The target is a STAS/SEC14 domain-containing protein from Sphingomonas.

Target sequence: MHKLINHNQERIIEVQLTGLCSMEEFRIFTDELRAAIASFPPGDQQPATLYDFTDATIQTQEVVAAMKALAEHPAMIHRRVAMYTEGVLARRQALRISENRENMRVFKSRVEAIEWLKTV

Starting nanobody (VHH), numbered sequentially along the chain: QVQLQESGGGLVQAGGSLRLSCAASGSTFSIKIMGWYRQAPGKQRELVAHSTRAGSTMYADSVKGRFTISRDNAKNTVYLQMNSLKPEDTAVYYCNAIEFLGLFDYIQYWGQGTQVTVSS

Structure prediction before any mutation:
């Protein structure tokens, strides 16, 4: 299950993932993310994304690969992305997703993630 | 080739409710996302809510928990139920539809807008 929240003033798209994501759910999420990015008026920077993985389970290899491919897409590569989770295995998956990205980081808490998005 | 027709705006007291409707006509097969934006005087147009054909939804943080978007795919119609209205919800509300041509290639369609006024 996923939920998107637009923080219009901060130009942040918050994504909350709960449980296990299917490939069909991932494709729906991708459409919603593209719509959320498109919803922001032009500015100096593209909107950032904040992933809340607090209630996410360990994802399948197929979903992790799909998230990694999305993060590395040329149209996405310059976006600031923060992910947070307290889980060791969830952190390892998040690190794999972000391994080839300079503007993408993993945190243990929402506060740390938001503070980083504000400074970059 | 897509036309959007809105209805349901008006004047309401704070704490009240309104239901907006938007019907799409024309070449609607390519429409993936339908939703609502709003624009208050002197401000930029901002996202309120979007819905996919599968019924997945996203909201602006300012309306989450008070507004509900729903979609009737058979009628190509999207609805916005607005509860617990506040004076800061006063704006022109625009129906929006999105056709994706590629990852970030899209066409947006807009309605003419409907005024929502929330009095103290």
């Amino acid at each position: 299950m996923h939920k998107l929240i637009n923080h219009n003033q901060e130009r942040i798209i918050e994504v909350q993932l709960t449980g296990l994501c299917s490939m069909e759910e991932f494709r729906i999420f991708t459409d919603e993310l593209r719509a959320a990015i498109a919803s922001f008026p032009p500015g100096d920077q593209q909107p950032a994304t904040l992933y809340d993985f607090t209630d996410a389970t360990i994802q399948t290899q197929e979903v992790v690969a799909a998230m990694k491919a999305l993060a590395e897409h040329p149209a996405m590569i310059h976006r600031r992305v923060a992910m947070y989770t307290e889980g060791v295995l969830a952190r390892r998956q998040a690190l794999r997703i972000s391994e080839n990205r300079e503007n993408m980081r993993v945190f243990k808490s929402r506060v740390e993630a938001i503070e980083w998005l504000k400074t970059v | 080739q897509v036309q959007l027709q809105e209805s349901g705006g008006g004047l309401v007291q704070a704490g009240g409710s309104l239901r907006l409707s938007c019907a799409a006509s024309g070449s609607t097969f390519s429409i993936k996302i339908m939703g609502w934006y709003r624009q208050a005087p002197g401000k930029q147009r901002e996202l309120v809510a979007h819905s996919t054909r599968a019924g997945s939804t996203m909201y602006a943080d300012s309306v989450k928990g008070r507004f509900t978007i729903s979609r009737d795919n058979a009628k190509n119609t999207v609805y916005l139920q607005m509860n617990s209205l506040k004076p800061e919800d006063t704006a022109v509300y625009y129906c929006n539809a999105i056709e994706f041509l590629g990852l970030f290639d899209y066409i947006q369609y807009w309605g003419q807008g409907t005024q929502v006024t929330v009095s103290s």

All structures and binding outcomes below were computed from modelled interfaces, and none was measured.

## Variant 1: H50T/G102S/Y106R

As a result of H50T/G102S/Y106R, predicted affinity fell sharply. In the starting binder, His50 of CDR2 rested on target Ala35, while in CDR3 Tyr106 covered target Ala38 and the Gly102 backbone hydrogen-bonded to target Arg34. The variant could not be placed reliably, so its contacts were unknown. Removing rings from the small, nonpolar alanines may have hurt, as may replacing a flexible glycine. The starting design remained the running best.

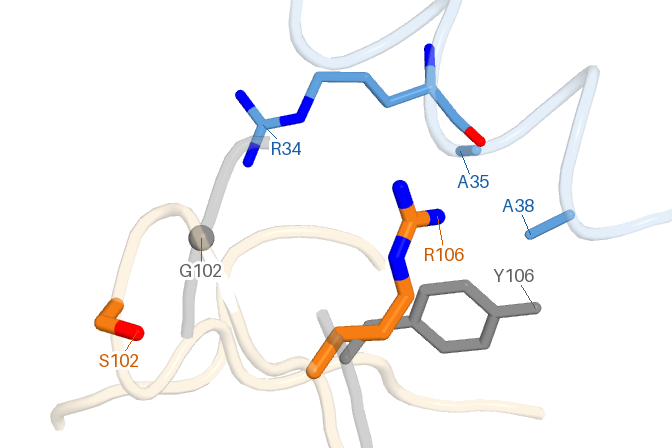
Y106R and G102S, laid onto the earlier design's pose near target Arg34, Ala35 and Ala38, with old side chains gray, new ones orange and target residues blue. Here and below, any dashes link polar atoms that lie close in one sampled model; only those that persist from model to model count as bonds in the text.

## Variant 2: S56G/Y59H

The S56G/Y59H variant was predicted to lose affinity for the target. In CDR2, Ser56 had hydrogen-bonded to target His2 and Glu32, whereas glycine, lacking a hydroxyl, only grazed Glu32. Binder Tyr59 had paired backbone to backbone with the target strand at Leu4 and Asn6, and histidine kept only the Asn6 link. Either loss could have mattered, and neither change was kept.

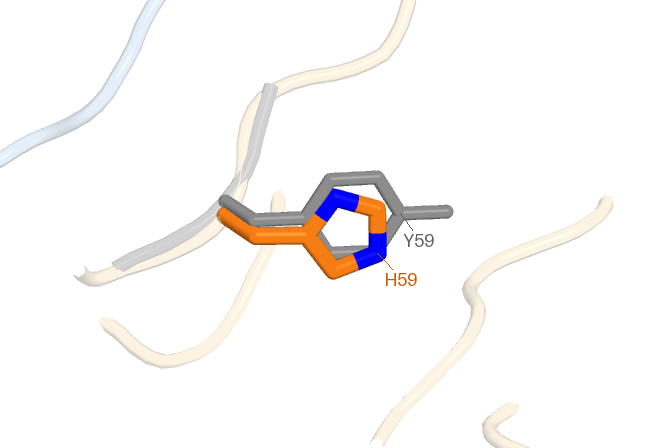
Y59H, with no target residue near enough to be drawn.

## Variant 3: Y59F/G102M

With Y59F/G102M in the binder, modelled binding went down. Phe59 also lacked the backbone bond to target Leu4. Met102 lost glycine's backbone bond to target Arg34, although binder Leu101 took up that role. The binder's Lys32 and Ile33 let go of target Asp31, and its Leu103 stopped packing against Arg34. A long side chain in place of glycine may have rearranged CDR3. Both changes were dropped.

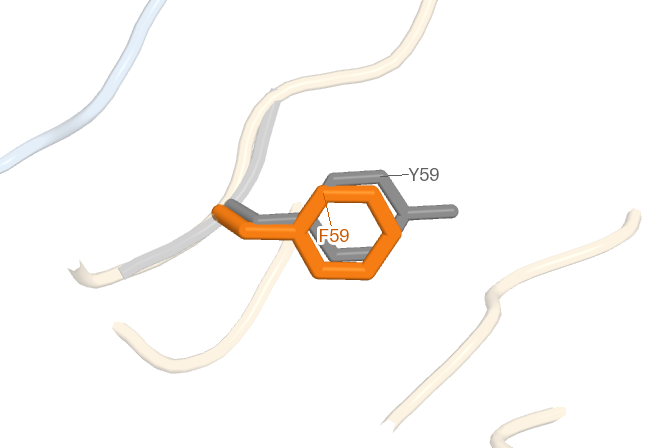
Y59F, with no target residue within drawing distance.

## Variant 4: S56H/F100W/Y106W

Computed affinity decreased as a result of S56H/F100W/Y106W. His56 traded serine's hydrogen bonds for packing against target Ile28. Trp100 lay on target Arg34 and Ala35 instead of Asp31 and Arg34, and Trp106 stayed on target Ala38. Binder Gln108 gained a bond to the Ala38 backbone, but the binder's Lys32 and Ile33 lost target Asp31, and its Gln44 lost target Pro41. The bulkier rings may have shifted the binder, and none was retained.

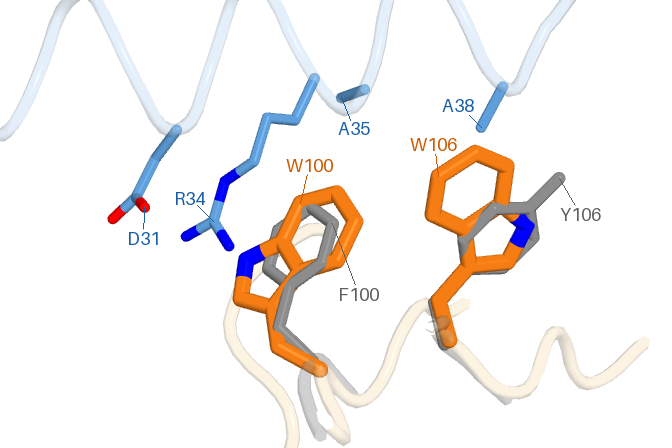
F100W and Y106W beside target Asp31, Arg34, Ala35 and Ala38.

## Variant 5: Y59S/F104L/Q108N

The Y59S/F104L/Q108N variant lost predicted affinity. In CDR3, Leu104 kept phenylalanine's contacts with target Arg34, Ala75 and Met76 and added Ile37, while neighbouring Leu103 reached target Leu70 and Met76. However, Ser59 lost the backbone bond to target Leu4, and the shorter Asn108 gave up a glancing contact with target Ala38. Those losses may have outweighed the added hydrophobic packing. The starting design stayed ahead.

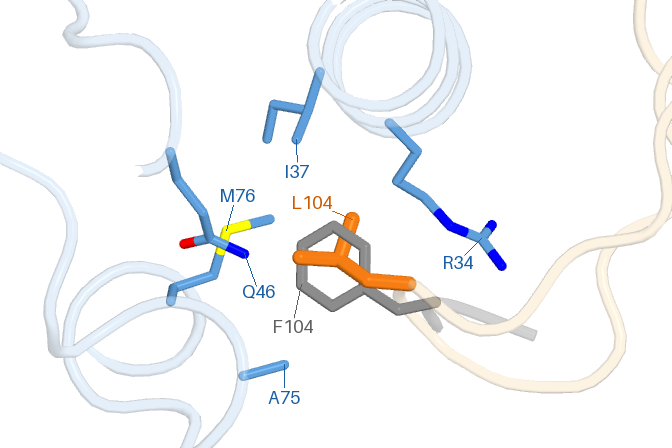
F104L among target Arg34, Ile37, Gln46, Ala75 and Met76.

## Variant 6: K32L/L101R

Making K32L/L101R raised predicted binding. Neither new side chain touched the target steadily, and the CDR1 salt bridge from Lys32 to target Asp31 was gone. Binder Arg53 took over that bridge, although this brought it near the like charge of target Arg34. Binder Gln108 gained a hydrogen bond to the backbone of target Ala38, while binder Thr57 lost its bond to target Glu32.

The benefit therefore seemed indirect and could not be assigned to either change alone. This variant became the running best.

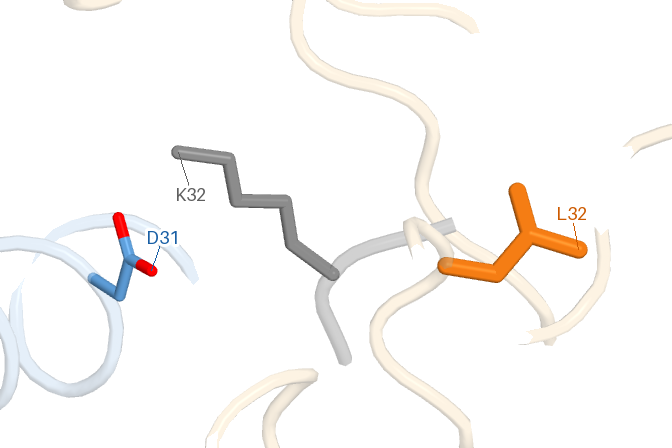
K32L beside target Asp31.

## Variant 7: M58L/Q108R

As a result of M58L/Q108R, modelled affinity dropped steeply. Leu58 touched target Leu4, Asn6 and Ala36, just as methionine had in the running best. Arg108 lost glutamine's hydrogen bond to the backbone of target Ala38 and merely brushed Ala38 and Ser39. That bond was the clearest casualty, though the contacts did not fully explain so large a drop. Neither change was carried forward.

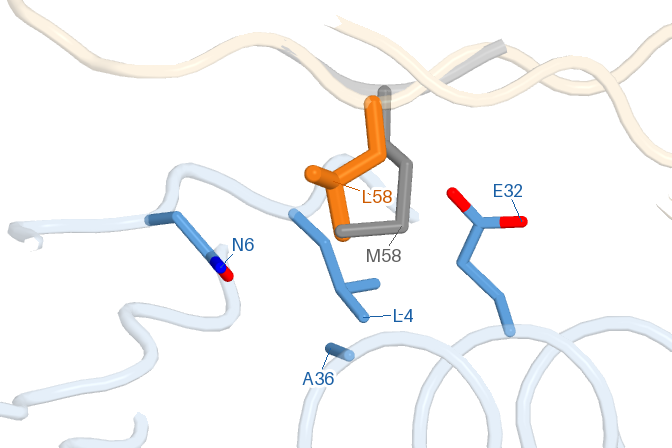
M58L near target Leu4, Asn6, Glu32 and Ala36.

## Variant 8: M58F

The M58F variant was predicted to bind far more weakly than the running best. The ring lay against target Ile5 and Asn6, giving up methionine's contacts with Leu4 and Ala36. In the binder framework, Glu46 lost its hold on target Asn8, and Leu47 came off target Asn6. In this setting, a rigid ring apparently could not span the target's strand and helix as flexible methionine had. The variant was set aside.

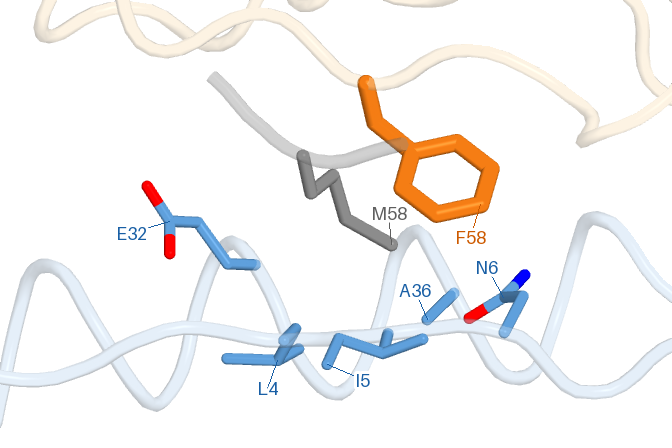
M58F near target Leu4, Ile5, Asn6, Glu32 and Ala36.

## Variant 9: S56N/L103I/Y106W

With S56N/L103I/Y106W, computed binding went down a long way. Asn56 packed against target Ile28 and Glu32 without serine's hydrogen bond. Ile103, which branches closer to the backbone than leucine, still touched target His73 and bonded to Arg34 but no longer packed against that arginine. Trp106 remained on target Ala38. Binder Arg53 and Ala54 also lost target Asp31 and Ile28, respectively, suggesting a looser fit along the helix. The running best was unchanged.

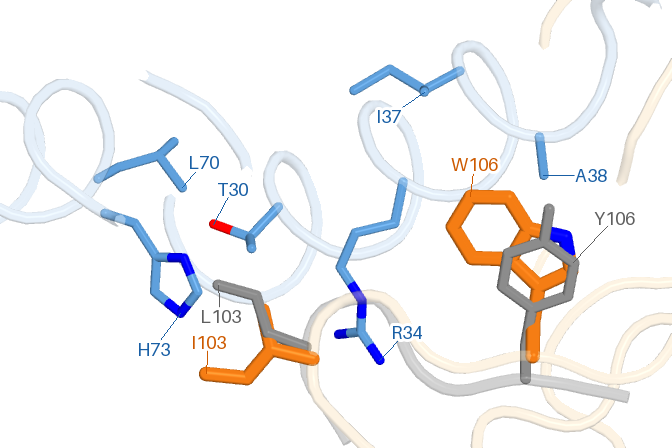
L103I and Y106W with target Thr30, Arg34, Ile37, Ala38, Leu70 and His73.

## Variant 10: T52P/F100L/Y106F

Predicted affinity decreased greatly after T52P/F100L/Y106F. Binder Thr52, Phe100 and Tyr106 had rested on target Glu32, Arg34 and Ala38, respectively, and the variant gave no trustworthy pose for comparison. Proline could have distorted CDR2, leucine offered less flat surface to the arginine, and phenylalanine lacked tyrosine's hydroxyl. These effects could not be separated, and all three changes were discarded.

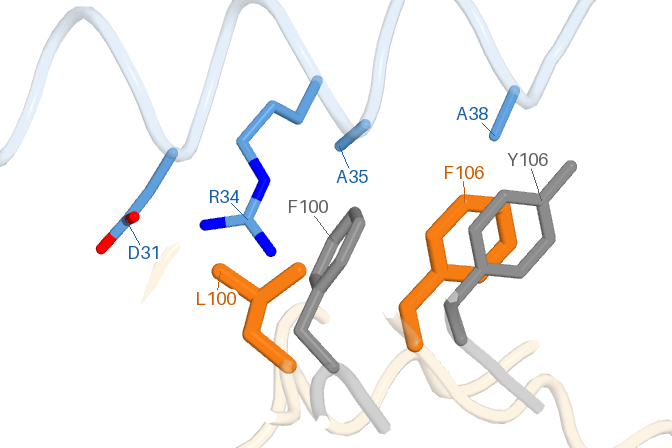
F100L and Y106F near target Asp31, Arg34, Ala35 and Ala38.

## Variant 11: R53Q/S56A/L103T

The R53Q/S56A/L103T variant lost much of its predicted affinity. Its position on the target was uncertain, leaving only the old contacts to reason from. The changes removed the charge that paired binder Arg53 with target Asp31, the Ser56 hydroxyl that bonded to target Glu32, and some of the Leu103 surface that met target Arg34 and His73. Any of these could have contributed, and none of the changes was kept.

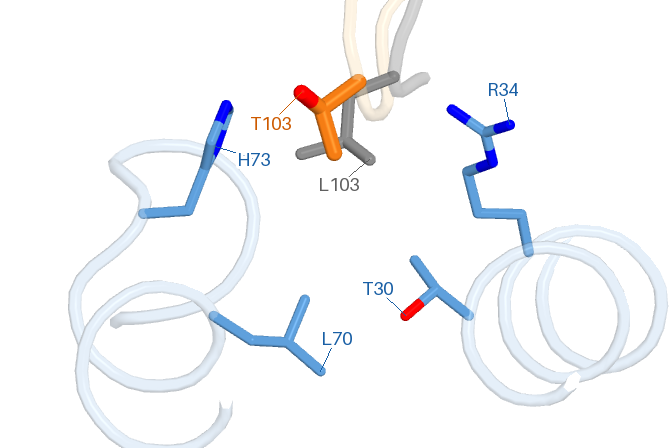
L103T near target Thr30, Arg34, Leu70 and His73.

## Variant 12: M58F/F104L/Q108K

When M58F/F104L/Q108K was made, modelled binding went up. Leu104 again added target Ile37 to its contacts with Arg34, Ala75 and Met76, and Lys108 preserved the hydrogen bond to the backbone of target Ala38. Binder Ser56, Ile98 and Leu103 gained packing against target Glu32, Ala38 and Ala75, respectively. Phe58 held only target Asn6, and framework Tyr37 and Glu46 lost target Ser39 and Asn8.

M58F had been very costly alone, and F104L had appeared in a losing combination, so context evidently mattered. A closer fit on the target's helices may have made the strand and framework contacts less important. All three changes entered the running best.

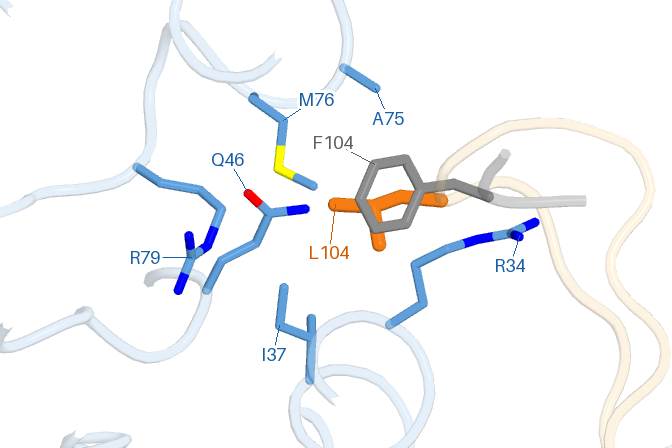
F104L among target Arg34, Ile37, Gln46, Ala75, Met76 and Arg79.

## Variant 13: F100L

As a result of F100L alone, computed affinity fell heavily. Phe100 in CDR3 had packed against target Arg34, which leucine hardly reached. An aromatic ring offers a broad face to arginine's chain and flat, charged tip, so hydrophobicity alone was probably insufficient here. This change might also have contributed to the drop in variant 10. Phe100 was retained.

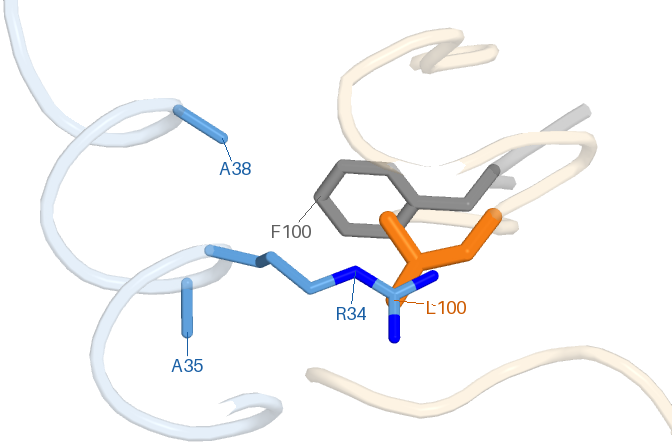
F100L beside target Arg34, Ala35 and Ala38.

## Variant 14: F29S

The F29S variant gained predicted affinity for the target. Neither phenylalanine nor serine at this CDR1 position made a lasting target contact. Binder Leu32 now packed against target Asp31, while binder Arg53 lost both its salt bridge to Asp31 and its unfavorable closeness to target Arg34. Binder Ile98 also eased off target Ala38. CDR1 may have settled differently, but these mixed shifts did not clearly explain the gain. F29S joined the running best.

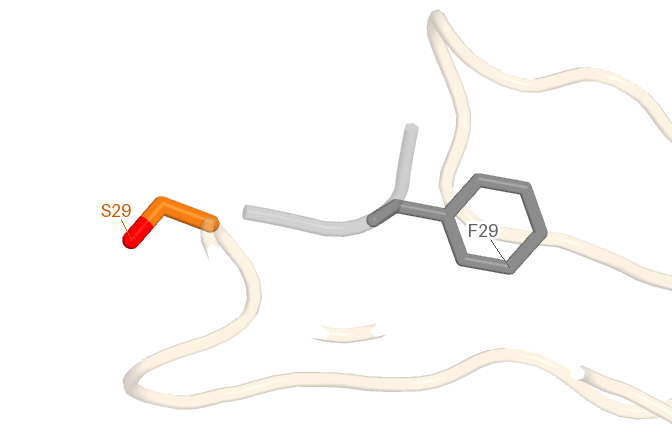
F29S, with the earlier binder laid onto the variant's pose and no target residue near enough to be drawn.

## Variant 15: L32I/L103M

With L32I/L103M in the binder, predicted binding went down. Ile32 only skimmed target Asp31 and Arg34, where leucine had packed against Asp31, and binder Thr52 lost that aspartate too. Met103 kept all of leucine's contacts and added target Ala75. The visible losses thus lay around Asp31, although a cost from the more flexible methionine could not be excluded. Both leucines stayed.

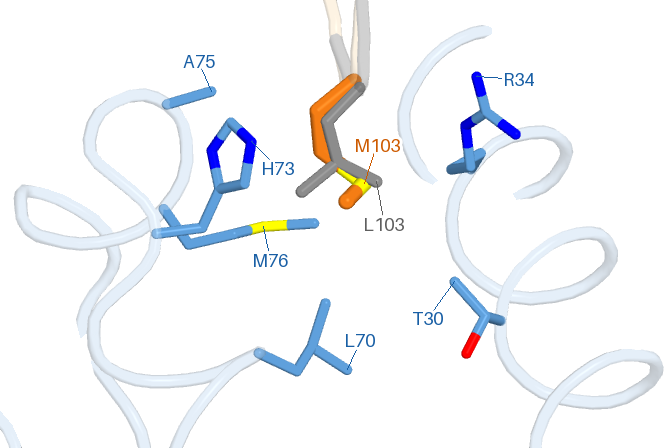
L103M among target Thr30, Arg34, Leu70, His73, Ala75 and Met76.

## Variant 16: I98V

Modelled affinity roughly held after I98V. At this CDR3 position, isoleucine and the smaller valine both made only faint contact with target Ala38, so there was probably little to lose. Binder Thr52 stopped packing against target Asp31 and Glu32 without evident cost, showing that a lost contact need not change the outcome. The running best kept Ile98.

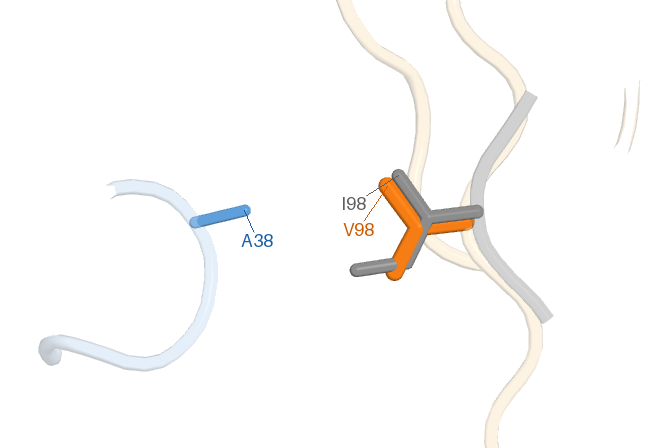
I98V beside target Ala38.

## Variant 17: T52N/K108E

The T52N/K108E variant was predicted to lose a great deal of affinity, and no dependable pose emerged. Binder Thr52 had lain against target Asp31 and Glu32, and Lys108 had hydrogen-bonded to the backbone of target Ala38. Unlike lysine or glutamine, a charged glutamate side chain cannot donate a hydrogen bond to a backbone carbonyl. That offered a plausible cause, but T52N could have shared the blame. Neither change was adopted.

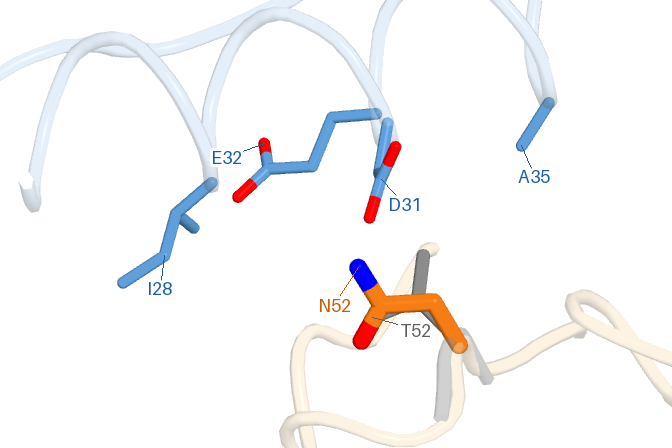
T52N, laid onto the earlier design's pose near target Ile28, Asp31, Glu32 and Ala35.

## Variant 18: I33N/F58Y/L103G

Making I33N/F58Y/L103G sent computed binding sharply down and left the pose unresolved. Glycine removed the Leu103 side chain that had spanned target Arg34, Leu70, His73 and Met76. Asparagine put a polar group where binder Ile33 had covered target Ala35, and tyrosine added a hydroxyl to the ring that had met target Asn6. Lost hydrophobic packing was a likely cause, though no change was isolated. The running best stood.

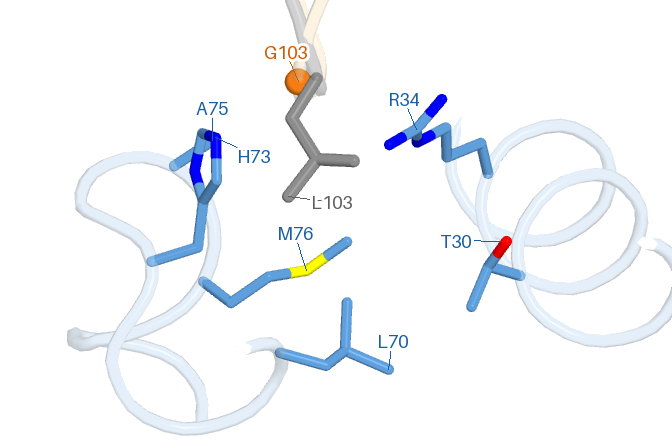
L103G near target Thr30, Arg34, Leu70, His73, Ala75 and Met76.

## The final design and the target's preferences

The best design overall was variant 14, carrying F29S/K32L/M58F/L101R/F104L/Q108K. It was predicted to bind far better than the starting nanobody, with a confidently modelled interface.

Final sequence: QVQLQESGGGLVQAGGSLRLSCAASGSTSSILIMGWYRQAPGKQRELVAHSTRAGSTFYADSVKGRFTISRDNAKNTVYLQMNSLKPEDTAVYYCNAIEFRGLLDYIKYWGQGTQVTVSS

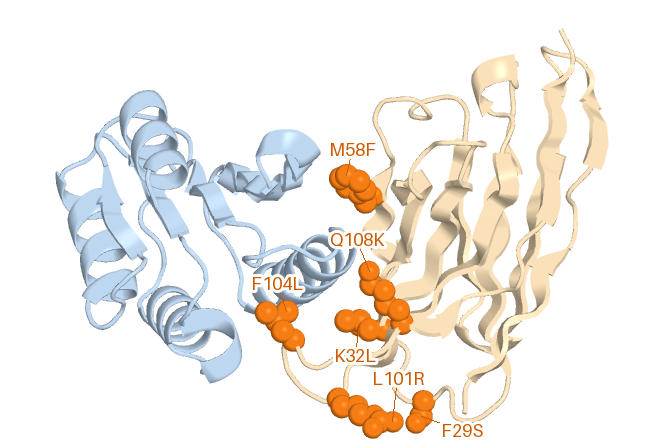
The whole final complex, with the target pale blue, the binder pale orange and side chains that differ from the start as orange spheres.

The predictions favored a binder that covered the target helix from Asp31 to Ala38, with CDR3 gathered around Arg34. Binder Phe100 supplied an aromatic face to that arginine, and the backbones of Gly102 and Leu103 hydrogen-bonded to it. Leucines at binder positions 103 and 104 reached the largely nonpolar patch of target Ile37, Leu70, His73, Ala75 and Met76. Target Ala38 was served by binder Tyr106 and by a hydrogen-bond donor at 108, a role that glutamine or lysine could fill.

Along the rest of the helix, the favored binder placed Leu32 against target Asp31, Ile33 and His50 over target Ala35, and the small hydroxyl of Ser56 at target Glu32, with its Thr52 packed alongside. Binder Phe58 touched target Asn6 but was favored only in company with F104L/Q108K, while serine at binder position 29 helped without steady contact.

The clearest changes to avoid were F100L and M58F on its own. The predictions also went against every combination that replaced binder Ser56, Tyr59, Gly102, Leu103 or Tyr106, or that put asparagine, arginine or glutamate at 108, although none of those changes was tested alone.